User: How can a binder cover exposed nonpolar side chains on the bacterial phosphocarrier protein HPr while accommodating the charged and polar groups beside them?

Target: MLERKITIQNKLGIHARPASLLAKEAIKFKSQCFVIKKGNKFNCKSIMSILSMGGKQGEEVSLEILGEDEREAFESLIALFESNFGE

Starting minibinder: GKIGPWRKGPYDGYTLTFRASLKDDKLYLKFILEDENGNVVRLNAIIDKNGNAEIDIRVDKGFKLTKELEAELYELVEVLIENYDDVKAFLEAQ

Structure prediction before any mutation:
């Protein structure tokens, strides 16, 4: 299992387009991919789950990855967060 | 489910409520965006598996619906159209 704390930098938070990009990337991997916000788990492979999280600028979340390809999934999803989903 | 409140940008200072249901392979989506005075914008969308969507927007008299805010609401609908299968699977698991 790999885990990292991340602060959301996007001015509009994890709105429609970032949520879509996160889900589209996460689905490529067999690992379980979750974002933890205030103790709640949100499935990165579900755009509805990500949107329900309501992540906003300045909020701290944790990315949690567990599975056979967890290293690859972690590197890919961390890169999305670090690039602010291209925004 | 409920999404919001958004901070900064088009949603800052608003509360967005989201509800969805699945019937006959159509997604029935309702977004209610409320300002600080209790005025709302209601967006209803019916999305089918083929990418077709029926969209209805109703704006309370006192709601200032800017071009930026309207564009973000349509972007949200477009993203959900693009992700029909994901949304359907989510609703089936409820």

Advisor: It has to exclude water from nonpolar surfaces without leaving buried polar groups unpaired. This binder approaches mainly with a helix and its first two strands. All structures and outcomes here are computed, not measured. Each step is compared with the parent sequence, the best design so far.

User: What does Phe18→Ser/Glu72→Tyr do to affinity?

Advisor: It reduces predicted affinity. Binder position 18 loses its packing on target Met48, and Tyr72 rests against target His15 where glutamate made a hydrogen bond. Polar links to target Arg17 and Ser20 also disappear. Either replacement could be responsible.

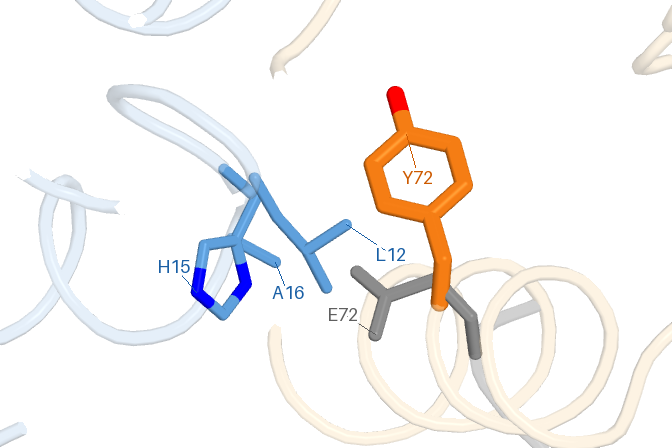
Glu72→Tyr, with the old side chain gray, the new one orange, and target Leu12, His15 and Ala16 blue. These views use one predicted model apiece and draw its polar contacts as dashes; some don't hold up in repeat predictions, and the text doesn't count them.

User: Following Glu82→Arg, how does the binder compare with the parent sequence?

Advisor: It is predicted to bind worse. This helix position loses its salt bridge to target Arg17, the pose shifts, and binder Glu75 loses its bridge too. A positive charge probably sits poorly beside that arginine.

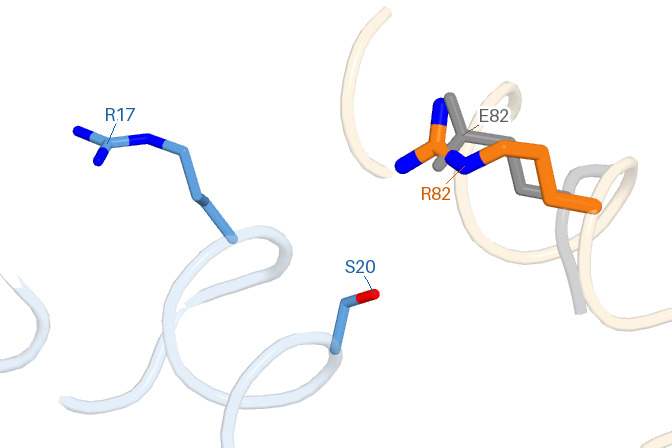
Glu82→Arg with target Arg17 and Ser20.

User: Would Asp86→Pro hurt the binder's grip?

Advisor: Yes, modelled binding weakens. Asp86 touches target Ser46 and Ile47 and hydrogen-bonds to the latter's backbone. Proline keeps no lasting contact and, lacking an amide hydrogen, may also disturb the binder's helix.

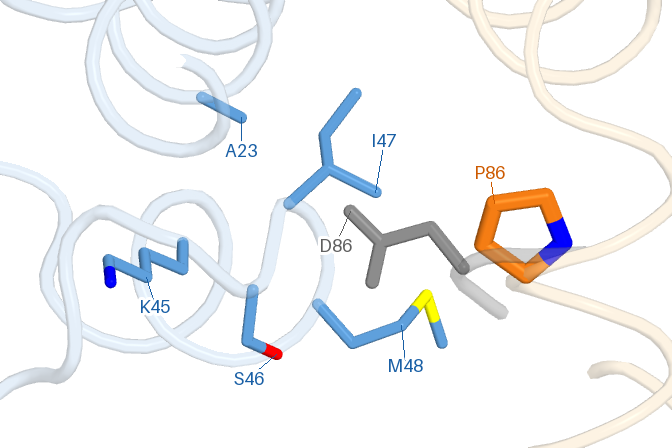
Asp86→Pro with target Ser46, Ile47 and Met48.

User: Would Phe90→Met make binding worse or better?

Advisor: Neither, in the prediction, so the parent sequence stays. Both side chains pack from the helix onto target Met48, suggesting that this contact needs no aromatic ring.

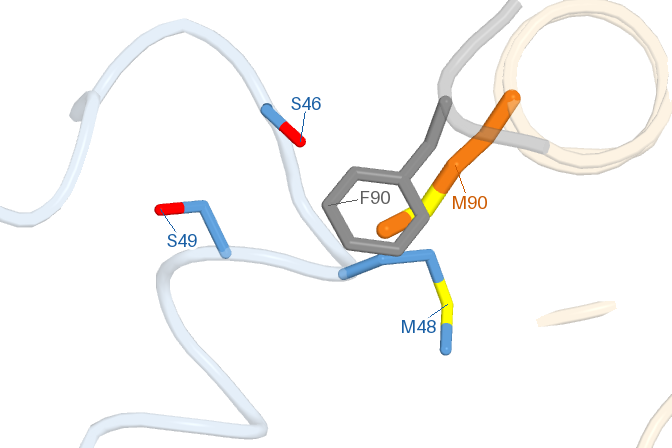
Phe90→Met with target Ser46, Met48 and Ser49.

User: What does Arg7→Trp do to affinity?

Advisor: Predicted affinity falls sharply. Arg7, on the first strand, lies against target Lys56 despite their like charges. The variant has no reliable pose, so crowding by the bulky indole is only a guess.

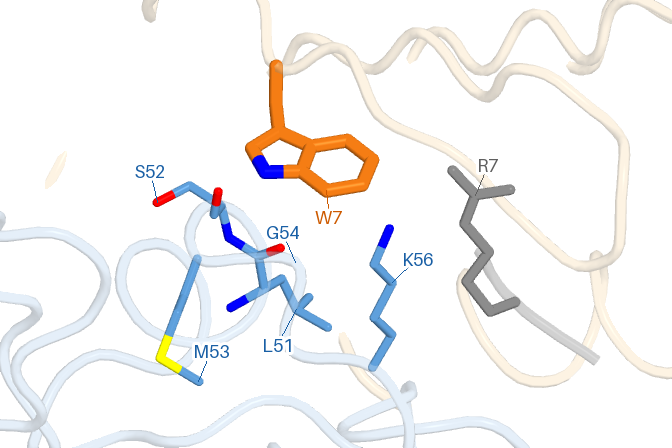
Arg7→Trp laid onto the earlier pose, with target Leu51, Ser52 and Lys56.

User: After Asn83→Val, how does binding compare?

Advisor: It is predicted to be far worse. Asn83, on the helix, hydrogen-bonds to target Ser20 and touches target Ile47. Valine's side chain cannot make that bond, which may matter, but the variant's placement is too uncertain to tell.

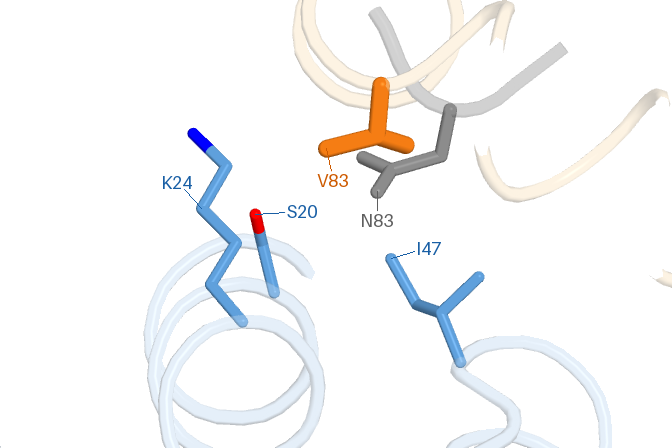
Asn83→Val with target Ser20, Lys24 and Ile47.

User: Would Pro10→Gln/Leu76→Glu loosen the binder's hold?

Advisor: Yes, weaker binding is expected. Gln10 only grazes target Leu12, where proline packed. Glu76 gives up leucine's contact with target Leu51 and hydrogen-bonds to target His15 and the Ala16 backbone. The pose shifts, and binder Glu72 and Glu82 lose polar links, perhaps outweighing the new bonds.

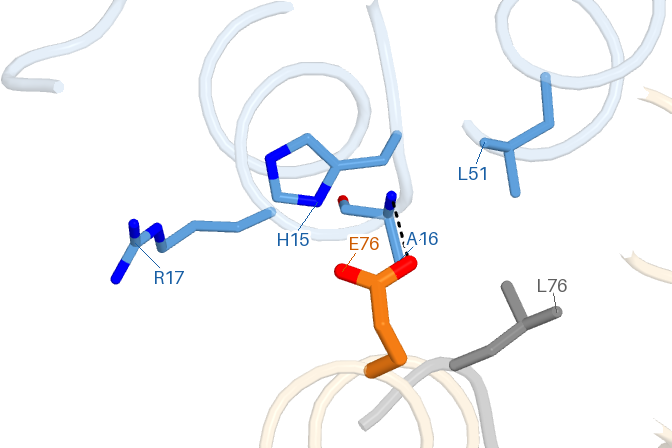
Leu76→Glu with target His15, Ala16 and Leu51.

User: Would Lys8→Asn/Val79→Glu make binding worse or better?

Advisor: Worse, as modelled. Strand position 8 loses its hydrogen bond to target Gln57. Val79 nestles among target Ala16, Arg17, Ser20 and Ile47; glutamate bonds to Ser20 but leaves Arg17 and Ile47, and both salt bridges to Arg17 vanish. Charge may suit this niche poorly, though neither replacement is isolated.

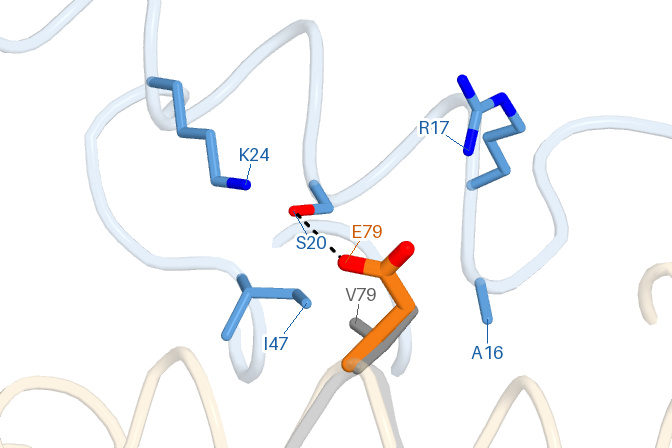
Val79→Glu with target Ala16, Arg17, Ser20 and Ile47.

User: What does Leu76→Phe do to affinity?

Advisor: It leaves predicted affinity about the same and is not kept. Phenylalanine covers target Ala16 and Leu51 as leucine does, so this helix position apparently has room for a larger nonpolar group.

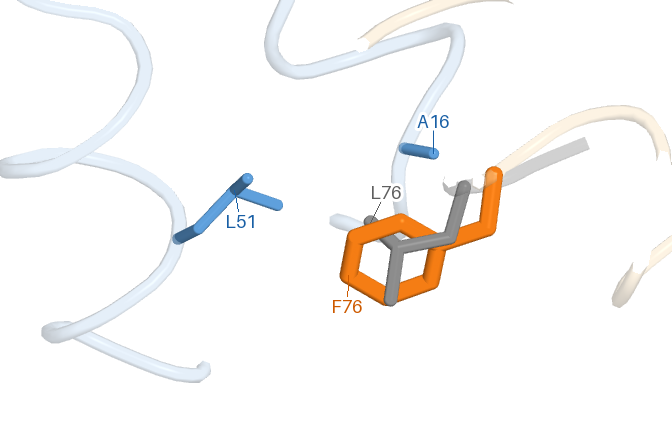
Leu76→Phe with target Ala16 and Leu51.

User: Following Arg7→Met/Phe18→Gln, how does the binder compare?

Advisor: It is predicted to bind comparably, so the parent sequence stands. Position 7 leaves the like-charged target Lys56 for target Met48 and Ser52, while Gln18 merely brushes the Met48 that phenylalanine packed against. A gain may offset a loss.

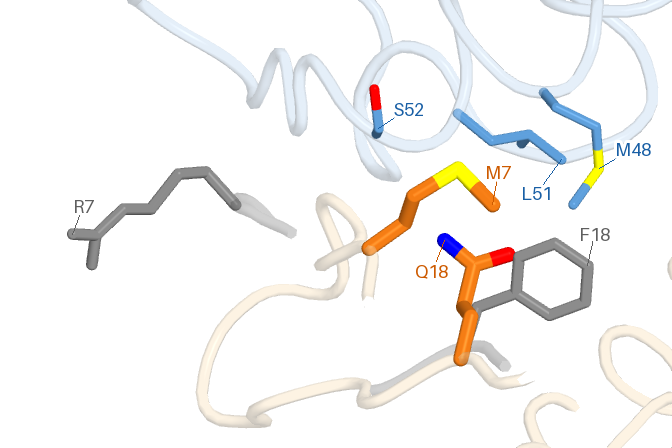
Arg7→Met/Phe18→Gln, the old binder laid onto the new pose, with target Met48, Leu51 and Ser52.

User: Would Asn83→His hurt the grip?

Advisor: No, it improves predicted binding and enters the parent sequence. Histidine keeps the hydrogen bond to target Ser20 and the contact with Ile47, and adds packing on target Ser20 and Lys24. Its polar ring seems to fill more space while preserving a bond that valine cannot offer.

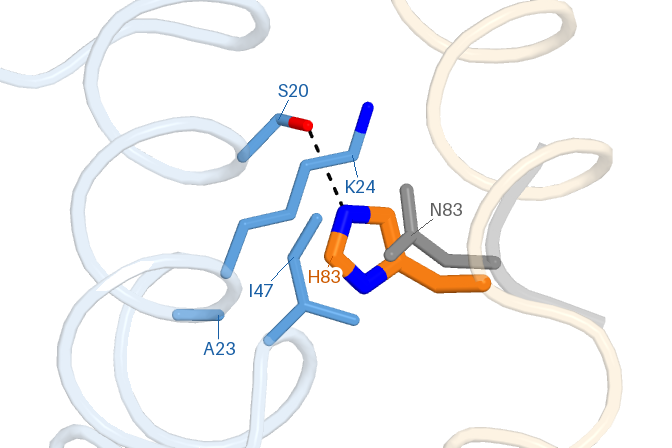
Asn83→His with target Ser20, Lys24 and Ile47.

User: Would Glu82→Thr make this new parent sequence bind worse or better?

Advisor: Worse, by prediction. Glu82 now bridges both target Arg17 and Lys24, whereas short, neutral threonine scarcely reaches Lys24. Binder Glu75 also loses its salt bridge. Together with the arginine step, this suggests that position 82 needs negative charge.

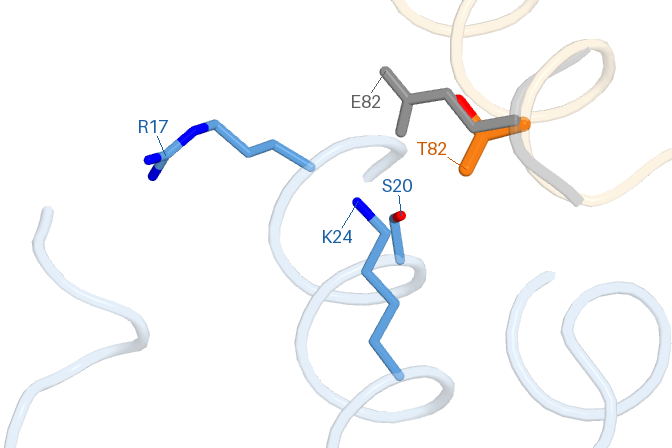
Glu82→Thr with target Arg17, Ser20 and Lys24.

User: What does Asp12→Leu do to affinity?

Advisor: It raises predicted affinity greatly and is carried forward. The aspartate, in a binder loop, has no stable partner, while leucine packs against the target's Leu12 and His15. The pose shifts, bringing binder Arg7 onto target Met48 and Ser52, and binder Tyr11 onto target His15. Burying more nonpolar surface plausibly drives the gain.

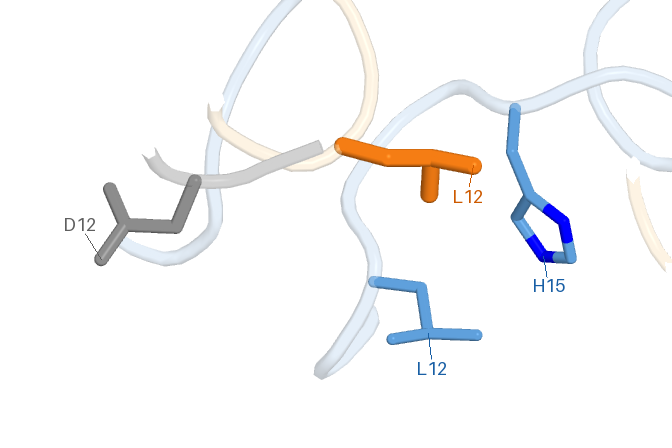
Asp12→Leu, the old binder laid onto the new pose, with target Leu12 and His15.

User: After Tyr11→Asp/Asp56→Lys, how does the binder compare?

Advisor: It is predicted to bind far worse. Tyr11, on the first strand, touches target His15 and Leu51 and hydrogen-bonds to the Ala16 backbone. Aspartate loses all this, and in the shifted pose binder Leu12 leaves target His15. Binder position 56 makes no lasting contact either way, which points toward position 11 without proving it responsible.

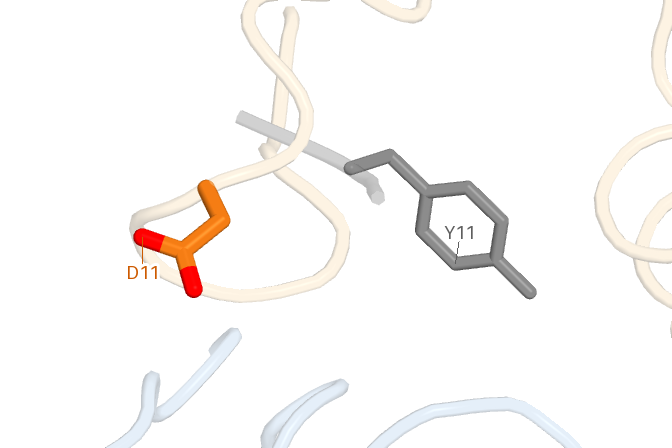
Tyr11→Asp, the old binder laid onto the new pose, with no target residue close enough to draw.

User: Would Pro10→Phe/Phe18→Thr weaken the hold?

Advisor: Yes, computed binding drops. Phe10 settles on target Lys56, which proline only skims, but Thr18 surrenders phenylalanine's packing on target Met48, Leu51 and Ser52. Binder Arg7 also leaves Met48. Uncovering that patch may be the cost.

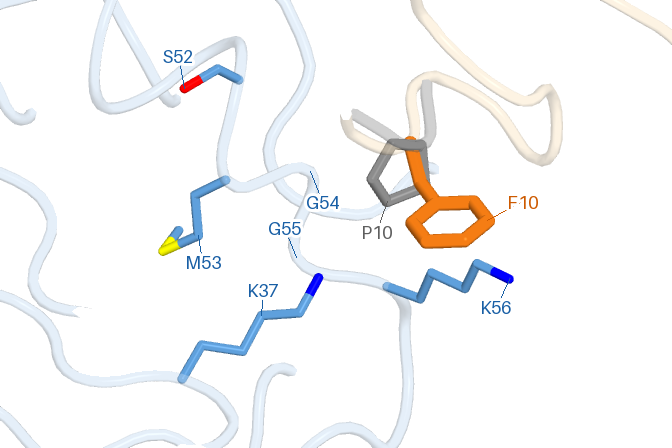
Pro10→Phe with target Lys37, Gly54 and Lys56.

User: Would Pro10→Tyr alone be worse or better?

Advisor: Neither, as predicted, and it is not kept. Tyrosine turns glancing contacts with target Gly54 and Lys56 into packing, while binder Arg7 leaves target Met48 and Ser52. A ring seems tolerated here, casting suspicion on Phe18→Thr in the previous step.

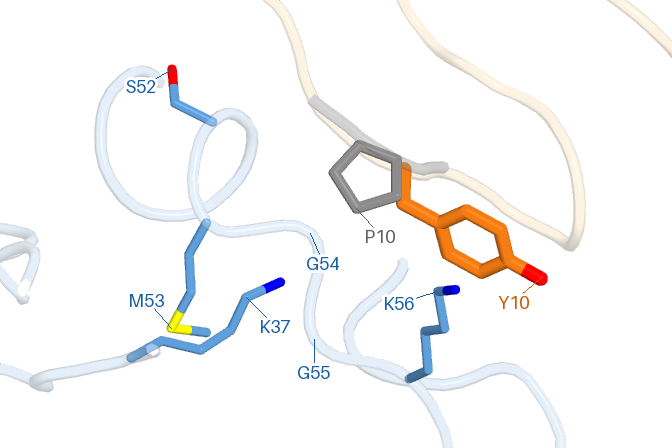
Pro10→Tyr with target Lys37, Gly54 and Lys56.

User: What does Tyr11→His/Phe90→Glu do to affinity?

Advisor: It raises predicted affinity, and both replacements are kept. His11 still lies against target His15, though tyrosine's other contacts go. Phe90 has no persistent contact in this parent sequence, whereas glutamate hydrogen-bonds to target Ser46. Binder Glu72 gains a bond to the target's Ala16 backbone, and binder Glu75 packs on target Ala16 and Arg17. Neither replacement can be credited alone.

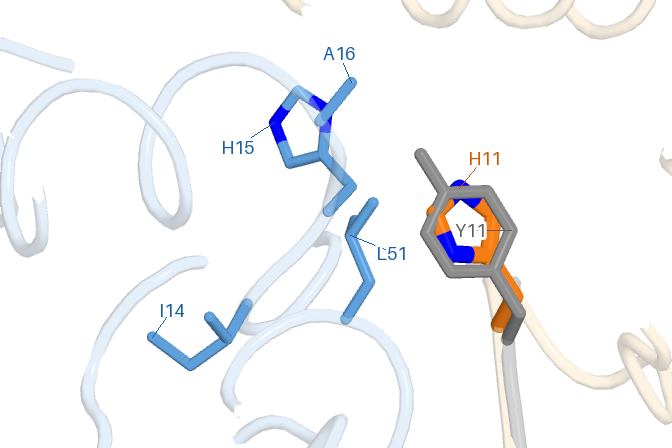
Tyr11→His with target His15, Ala16 and Leu51.

User: Which design comes out best?

Advisor: The one carrying Tyr11→His/Asp12→Leu/Asn83→His/Phe90→Glu. It is predicted to bind far better than the start, with a confidently modelled interface.

Its sequence: GKIGPWRKGPHLGYTLTFRASLKDDKLYLKFILEDENGNVVRLNAIIDKNGNAEIDIRVDKGFKLTKELEAELYELVEVLIEHYDDVKAELEAQ

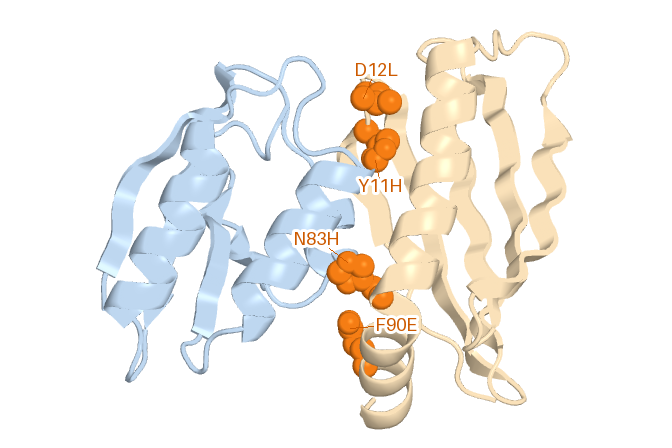
The final complex, with the target pale blue, the binder pale orange and side chains that differ from the start as orange spheres.

User: What does this target want from a binder?

Advisor: The predictions favor a helix with a nonpolar centre and polar flanks. Binder position 76 takes leucine or phenylalanine against target Ala16 and Leu51, and Val79 reaches target Ile47. Around them, binder Glu75 and Glu82 pair with target Arg17, Glu82 also with target Lys24, while binder Glu72, His83 and Glu90 hydrogen-bond to target His15, Ser20 and Ser46 respectively.

Beyond the helix, they favor leucine at binder position 12 against target Leu12 and His15, and probably a ring at 11. Target Met48 appears to need cover, which binder Phe18 supplies; its loss is tolerated only in the variant that also carries Met7.

They disfavor arginine or threonine at binder position 82, valine at 83, proline at 86 and tryptophan at 7. Acidic residues at 11, 76 and 79 also look unfavorable, although that evidence comes only from paired replacements.